# Mutating a minibinder against a RidA family protein

The target is a RidA family protein from Alphaproteobacteria.

Target sequence: MTVHLSPYARNNEVVFTSGQGGFNEQGLIQGDIAEQTVRTLRCIEKLLAESDLTLADVGKTTVWLARAEDFAAFNSAYADVFGNHKPARTTVVSGLVVAGGLVEIEAIAWKHAVADAGTSKHG

Starting minibinder: MIELDDDLTEEEKEEGLKALEELIKEGKISSTEPGSARYTSKKGNTYSVYYILVLKRFDILKVR

Predicted starting complex, target first:
């Protein structure tokens, strides 16, 4: 079954992603909440990269968790990925459509002034 | 422990592991705390490298 959505939409400088899950390349969701959180955010990062954005450009996330008891483990994995960057966030518990899915995340991101992005090259 | 992105070619896997090595040498990522950094290879491929503390694992993905 195909779905009527784009992985993201862009209005000038603002990118809105569709909700992402922890899918692997085979289209399966595997692993516990920490693994699924990390994979979900990596999917978002790849989508943002198509517009030359990074996770540091994310201003807002919305998070749907399948189970309330996963909040702490989700939050730890999410923090490991975002580091010192703390987007605005809504986190709620909800049924999820995809079997085995424990988390779904969507992001809103936009380009902002890069003060010191830090690129490294080796000669 | 190291997790490479699922769809990398063998050459890209080598570049991703190089990215991890170089970022560690430069002190931009370590296995002692969560963190992330990007590395662009000489061929122009860009990799994001994360240390995920809760998984005790480096994750490497090609972003460009």
């Amino acid at each position: 079954m195909t779905v009527h959505l784009s992985p993201y939409a862009r209005n000038n400088e603002v990118v809105f992603t569709s909700g992402q899950g922890g899918f692997n390349e085979q289209g399966l969701i595997q692993g516990d909440i920490a693994e699924q959180t990390v994979r979900t955010l990596r999917c978002i990062e790849k989508l943002l990269a198509e517009s030359d954005l990074t996770l540091a450009d994310v201003g807002k996330t919305t998070v749907w968790l399948a189970r309330a008891e996963d909040f702490a483990a989700f939050n730890s994995a999410y923090a490991d990925v975002f580091g010192n960057h703390k987007p605005a966030r809504t986190t709620v518990v909800s049924g999820l459509v995809v079997a085995g899915g424990l988390v779904e995340i969507e992001a809103i991101a936009w380009k902002h002034a890069v003060a010191d992005a830090g690129t490294s090259k080796h000669g | 422990m190291i997790e490479l992105d699922d769809d990398l070619t063998e050459e890209e896997k080598e570049e991703g592991l190089k990215a991890l090595e170089e970022l560690i040498k430069e002190g931009k990522i370590s296995s002692t705390e969560p963190g992330s950094a990007r590395y662009t290879s000489k061929k122009g491929n860009t990799y994001s490298v994360y240390y995920i503390l809760v998984l005790k694992r480096f994750d490497i993905l090609k972003v460009r």

All structures and binding changes described here were computed by a model, not measured at the bench.

Step 1. The binder mutations Glu22→Arg, Pro34→Leu and Arg57→Phe were together predicted to diminish binding sharply, and the model found no reliable pose. Pro34 had rested against the target's Asp80, while Arg57 had formed a salt bridge with the target's Glu35, which phenylalanine cannot do. Glu22 had made no lasting contact. The lost charge pair may have mattered, but its effect could not be separated from the rest.

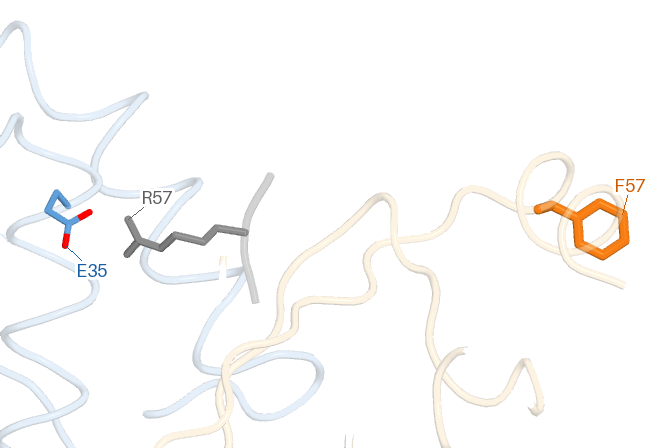
Arg57→Phe near the target's Glu35, overlaid on the earlier pose, with the old side chain gray, the new one orange and target residues blue. Each close-up shows one of several predicted models, with close polar atoms joined by dashes; the discussion ignores those that don't recur across predictions.

Step 2. With Tyr50→Asp, predicted affinity was far lower and the binder's placement became uncertain. From the third strand, the tyrosine had hydrogen-bonded to the target's Glu45 and packed against both that residue and Val81. Aspartate would put a negative charge near Glu45, so repulsion was a plausible cause.

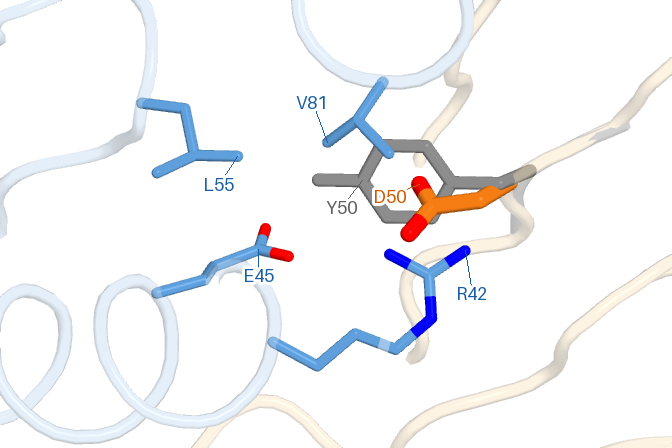
Tyr50→Asp, overlaid on the earlier pose, with the target's Arg42, Glu45 and Val81.

Step 3. Combining Asp5→Glu, Ser48→Gln and Leu55→Gln made the design much less likely to bind, by the model, with no dependable pose. The original residues had supplied, respectively, a salt bridge to the target's Lys46, a hydrogen bond to its Glu45 and packing on its Val38. Longer side chains may have spoiled the first two contacts, or polar glutamine may have suited the hydrophobic valine poorly.

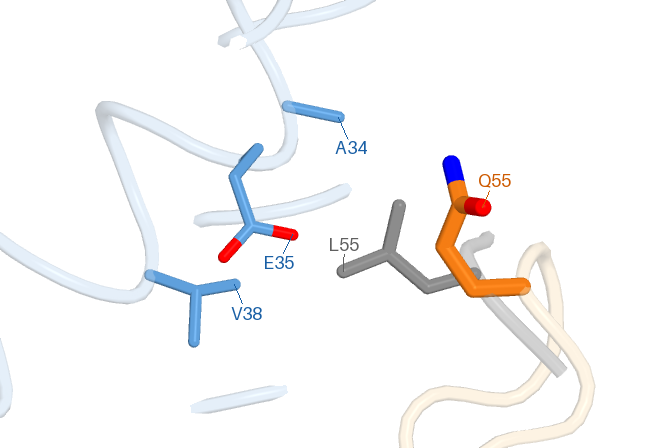
Leu55→Gln, overlaid on the earlier pose, near the target's Ala34, Glu35 and Val38.

Step 4. Asp6→Pro, Leu55→Ile and Leu61→Glu underperformed badly in silico, leaving the complex unresolved. Asp6 had formed a salt bridge with the target's Arg39 and a hydrogen bond to the backbone of its Glu25, neither possible for a proline side chain. Isoleucine reshaped the group facing the target's Val38, and glutamate replaced a hydrophobic residue that had lain against its Arg42 and Lys46. Any of these could have contributed.

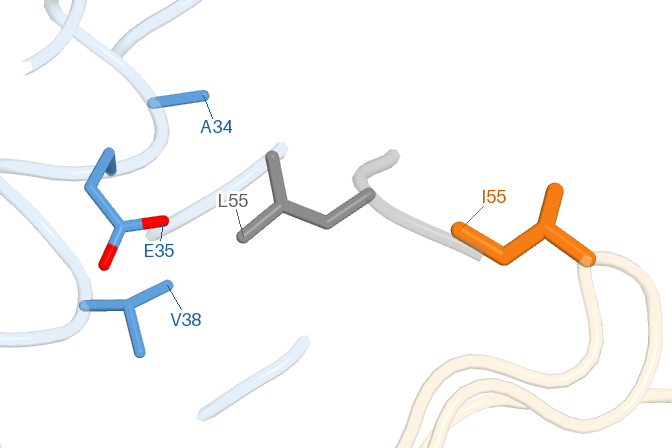
Leu55→Ile, overlaid on the earlier pose, near the target's Ala34, Glu35 and Val38.

Step 5. A variant carrying Asp7→Glu, Glu26→Asp and Arg38→Ile was predicted to bind more weakly. Glu7 kept the salt bridge to the target's Lys46 and gained a backbone hydrogen bond to its Glu25, but sat close to that like charge, and the binder's Asp6 lost its own bond there. Ile38 gave up the arginine's salt bridge to the target's Glu45 and its packing on Thr54. Binder position 26 had no stable contact either way.

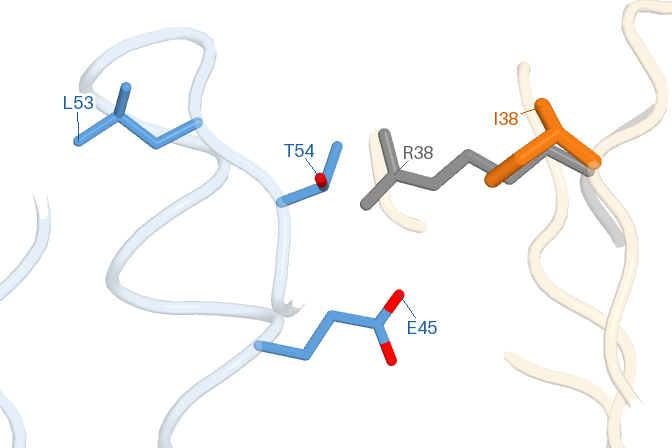
Arg38→Ile with the target's Glu45, Leu53 and Thr54.

Step 6. Tyr50→Arg lowered predicted affinity. The arginine formed a salt bridge with the target's Glu45, packed on its Val81 and hydrogen-bonded to that valine's backbone. Elsewhere, the binder's Leu61 gained packing on the target's Glu45, while Asp59 lost packing on the target's Arg42. These mostly attractive contacts did not readily explain the decline.

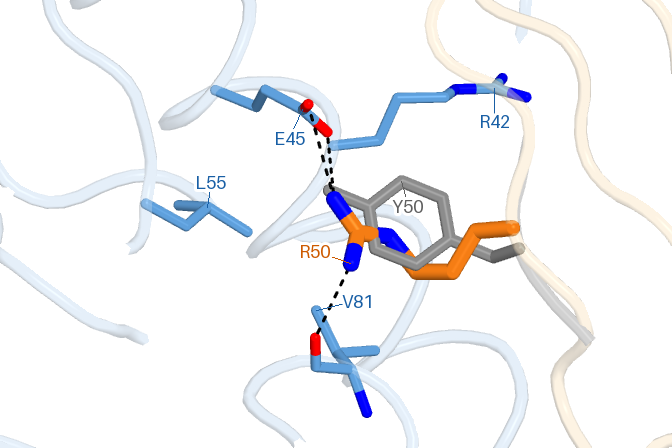
Tyr50→Arg among the target's Arg42, Glu45 and Val81.

Step 7. Asp7→His, Glu26→Asp and Tyr51→Glu left the binder far less likely to bind, by the model, which could not place it convincingly. Histidine removed the negative charge that had paired with the target's Lys46. Tyr51 had only grazed the target's Asp80, but an acid there may have repelled it or unsettled the binder's own strand.

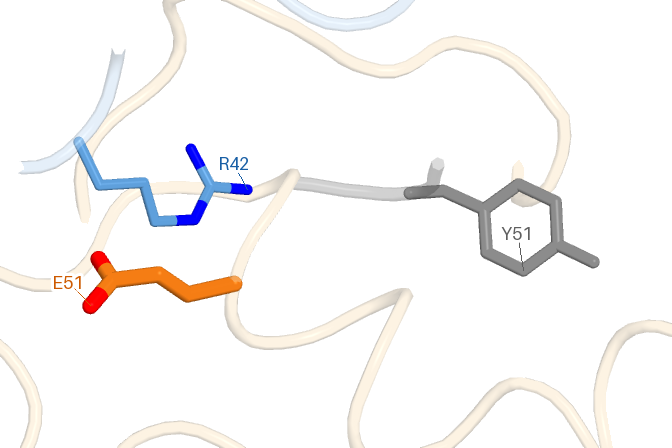
Tyr51→Glu, overlaid on the earlier pose, near the target's Arg42.

Step 8. Leu61→Ile was predicted to boost binding, and this variant became the best design so far. On the fourth strand, leucine had packed against the target's Arg42 and Lys46; isoleucine kept both and added Glu45. These charged helix residues have hydrocarbon stems, and isoleucine's branching probably fitted them better.

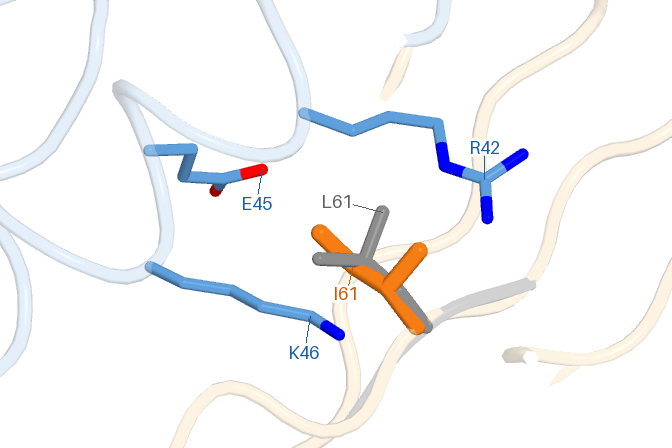
Leu61→Ile against the target's Arg42, Glu45 and Lys46.

Step 9. Val54→Ser, made on the Ile61 design, left predicted affinity about the same and was not kept. This loop residue lost packing on the target's Ser76 but retained contact with Ala77 and a backbone hydrogen bond to Asp80. Serine added hydrogen bonds to the target's Asp80 and Ala77 backbone, and the binder's Leu55 gained packing on the target's Ala34 and Glu35. The gains apparently balanced the loss.

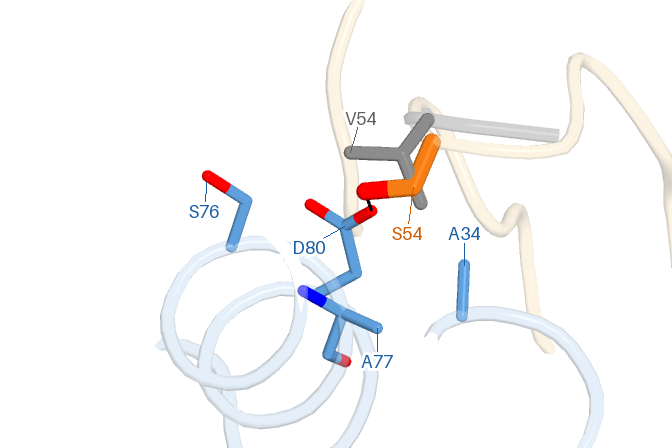
Val54→Ser beside the target's Ser76, Ala77 and Asp80.

Step 10. Tyr50→Asn, Val63→Phe and Arg64→Asn were predicted to weaken binding greatly, and no trustworthy pose emerged. In the best design so far, Tyr50 had touched the target's Glu45, Leu55 and Val81, Val63 had packed on its Glu45, and Arg64 had paired with its Asp52. Crowding by phenylalanine or loss of the terminal salt bridge may have contributed, though no mutation was isolated.

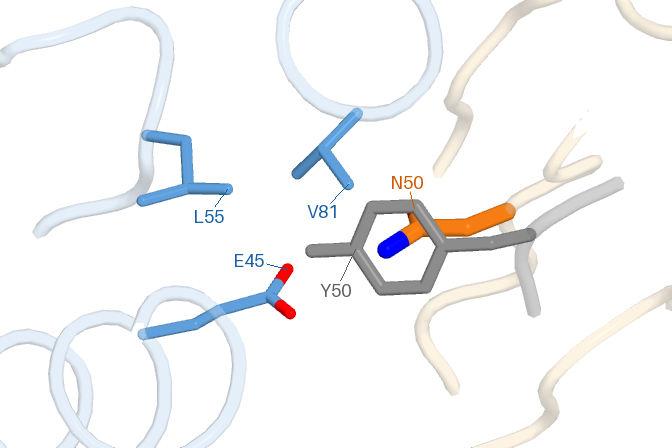
Tyr50→Asn with the target's Glu45, Leu55 and Val81.

Step 11. For Ile52→Pro, predicted affinity fell steeply. Proline still packed on the target's Val38 and also touched its Asp80. The binder's Tyr50 shifted its packing from the target's Glu45 to Arg42, and the binder's Arg38 gained contacts. Little of this explained the drop. Proline lacks a backbone NH and restricts backbone angles, so it may have strained the third strand.

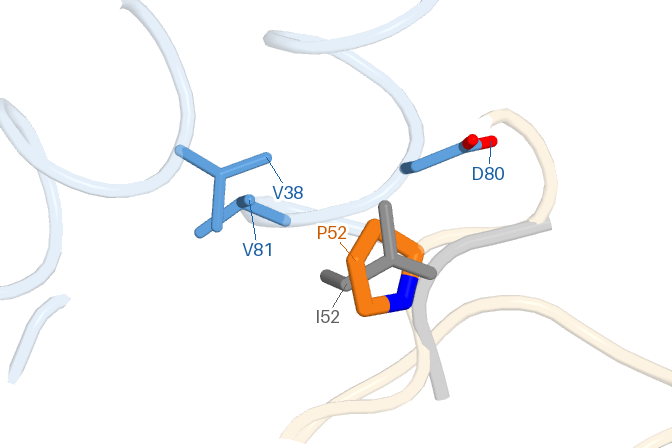
Ile52→Pro near the target's Val38, Asp80 and Val81.

Step 12. The trio Asp6→Glu, Tyr50→Ser and Ile61→His was predicted to bind far more weakly, with no clear docking arrangement. Glu6 preserved a negative charge where aspartate had sat close to the target's Glu25, and Ser50 removed the aromatic ring. His61 put a polar ring on the target's Arg42, Glu45 and Lys46 patch. Given step 8, that last mutation was a reasonable but unproven suspect.

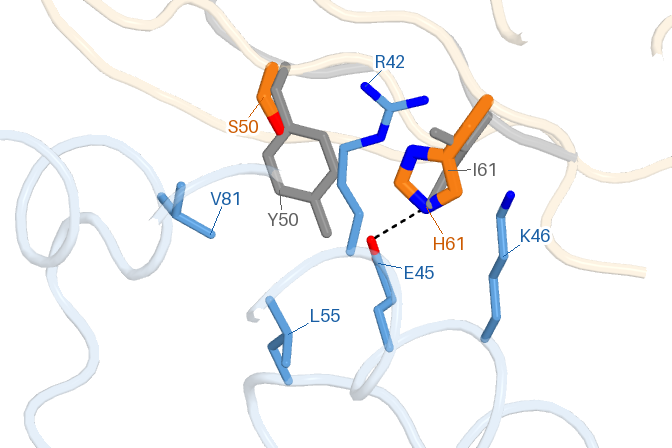
Ile61→His and Tyr50→Ser with the target's Arg42, Glu45, Lys46 and Val81.

Step 13. Arg38→Phe performed about as well in silico as the best design so far and was not adopted. Phenylalanine, on the second strand, lost the salt bridge to the target's Glu45 but kept packing on its Thr54, with minor packing shifts elsewhere. The salt bridge thus seemed dispensable when a large side chain still reached the threonine.

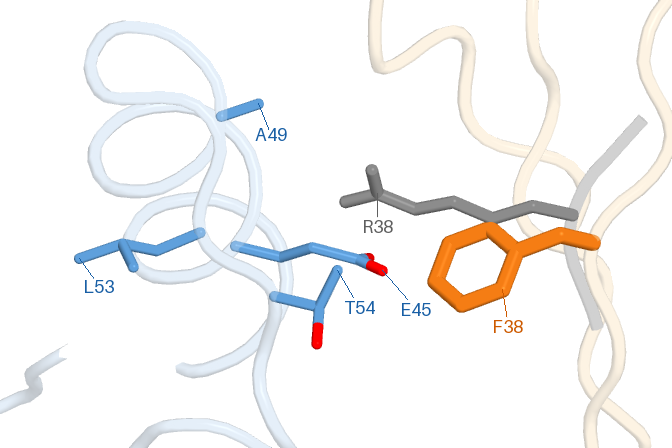
Arg38→Phe beside the target's Glu45 and Thr54.

Step 14. With Asp7→Lys, Leu53→His and Leu55→Ala, binding became much less likely, by the model, and the pose was undetermined. Asp7 had only brushed the target's Glu25, and lysine might have been repelled by the nearby target Lys46. Leu53 had bonded to the target's Asp80 through its backbone, which histidine could in principle also do. Alanine probably left the target's Val38 less well covered.

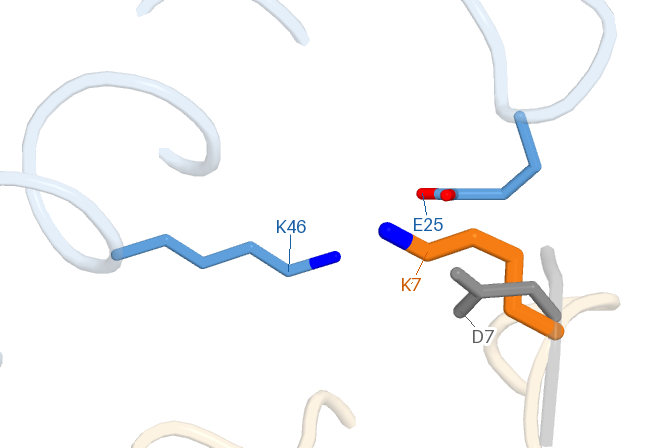
Asp7→Lys with the target's Glu25 and Lys46.

Step 15. Asp7→Phe was predicted to diminish binding. The ring packed on the target's Glu25, but the binder's Tyr50 lost packing on the target's Leu55, and Asp59 on the target's Arg42. A hydrophobic ring may have been a poor match for these charged surroundings.

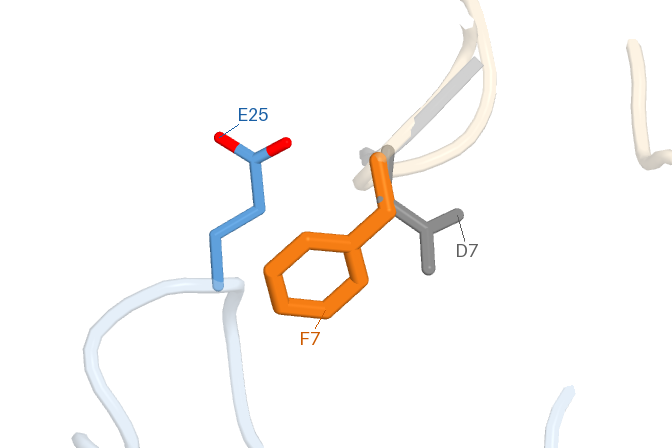
Asp7→Phe next to the target's Glu25.

Step 16. Arg38→Lys, Ser48→Lys and Lys62→Gln underperformed by a wide margin in silico. Lys48 replaced serine's hydrogen bond to the target's Glu45 with a salt bridge, but Lys38 held neither that glutamate nor the target's Thr54, and Gln62 lost a faint contact with its Lys46. Despite gains elsewhere, the binder's Tyr50, Ile61 and Val63 all lost some packing, suggesting a looser fit.

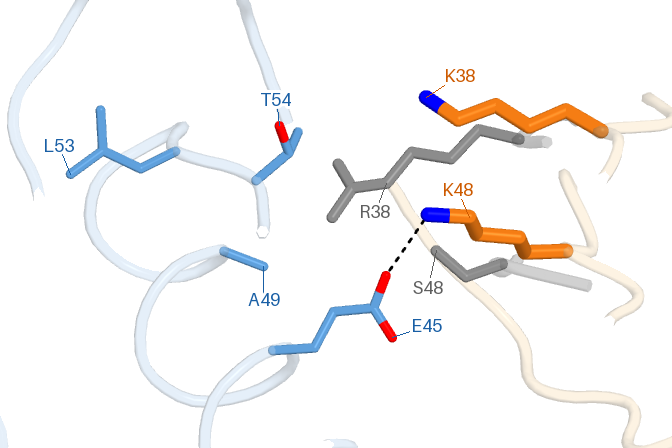
Arg38→Lys and Ser48→Lys near the target's Glu45 and Thr54.

Step 17. Asp6→Lys, Tyr50→Ala and Val54→Ser were together predicted to bind more tightly, and all three were kept. Lys6 turned a like-charge encounter with the target's Glu25 into a salt bridge, though it lay near the target's positive Arg39. Ala50 surrendered the tyrosine's contacts and merely grazed the target's Arg42. That arginine gained hydrogen bonds from the binder's Ser48, while losing a salt bridge to Asp5 and packing with Asp59. Ser54 traded packing for an extra hydrogen bond to the target's Asp80. Since serine alone had made little difference, the gain probably involved the other mutations or the combination.

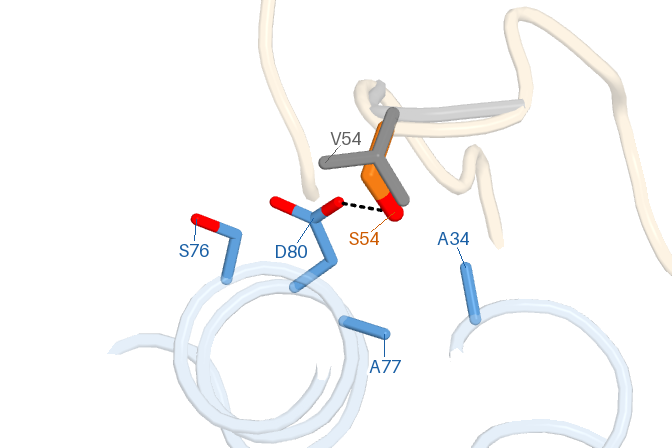
Val54→Ser with the target's Ser76, Ala77 and Asp80.

The design from step 17 was the best overall. It carried Asp6→Lys, Tyr50→Ala, Val54→Ser and Leu61→Ile, had a confidently modelled interface and outperformed the starting design in silico.

Final sequence: MIELDKDLTEEEKEEGLKALEELIKEGKISSTEPGSARYTSKKGNTYSVAYILSLKRFDIIKVR

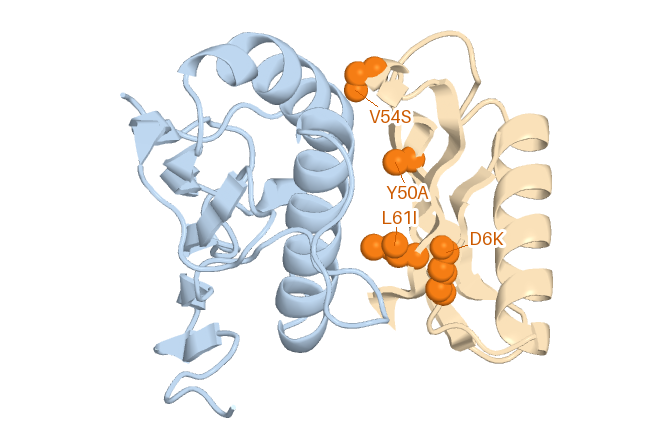
The final complex, with the target pale blue, the binder pale orange and the mutated side chains as orange spheres.

For this target, the predictions favored hydrophobic packing surrounded by matched charges. Binder Ile61 against the target's Arg42, Glu45 and Lys46 was the only gain traced to a single mutation. Binder Ile52 and Leu55 covered the target's Val38, and the backbone at binder positions 53 and 54 held its Asp80, with valine or serine acceptable at 54. Binder position 38 did best with arginine or phenylalanine reaching the target's Thr54, and Ser48 bonded to the target's Arg42 and Glu45.

The favored design also paired binder Asp5 with target Lys46, Lys6 with Glu25, Arg57 with Glu35, Asp59 with Arg42 and Arg64 with Asp52, although these pairs were not tested individually. Binder position 50 accepted tyrosine, or alanine in the final combination. The predictions argued against aspartate or arginine there, proline at 52 and phenylalanine at 7. They also disfavored polar residues at 61 and replacements for the binder's Leu55, but those appeared only alongside other mutations.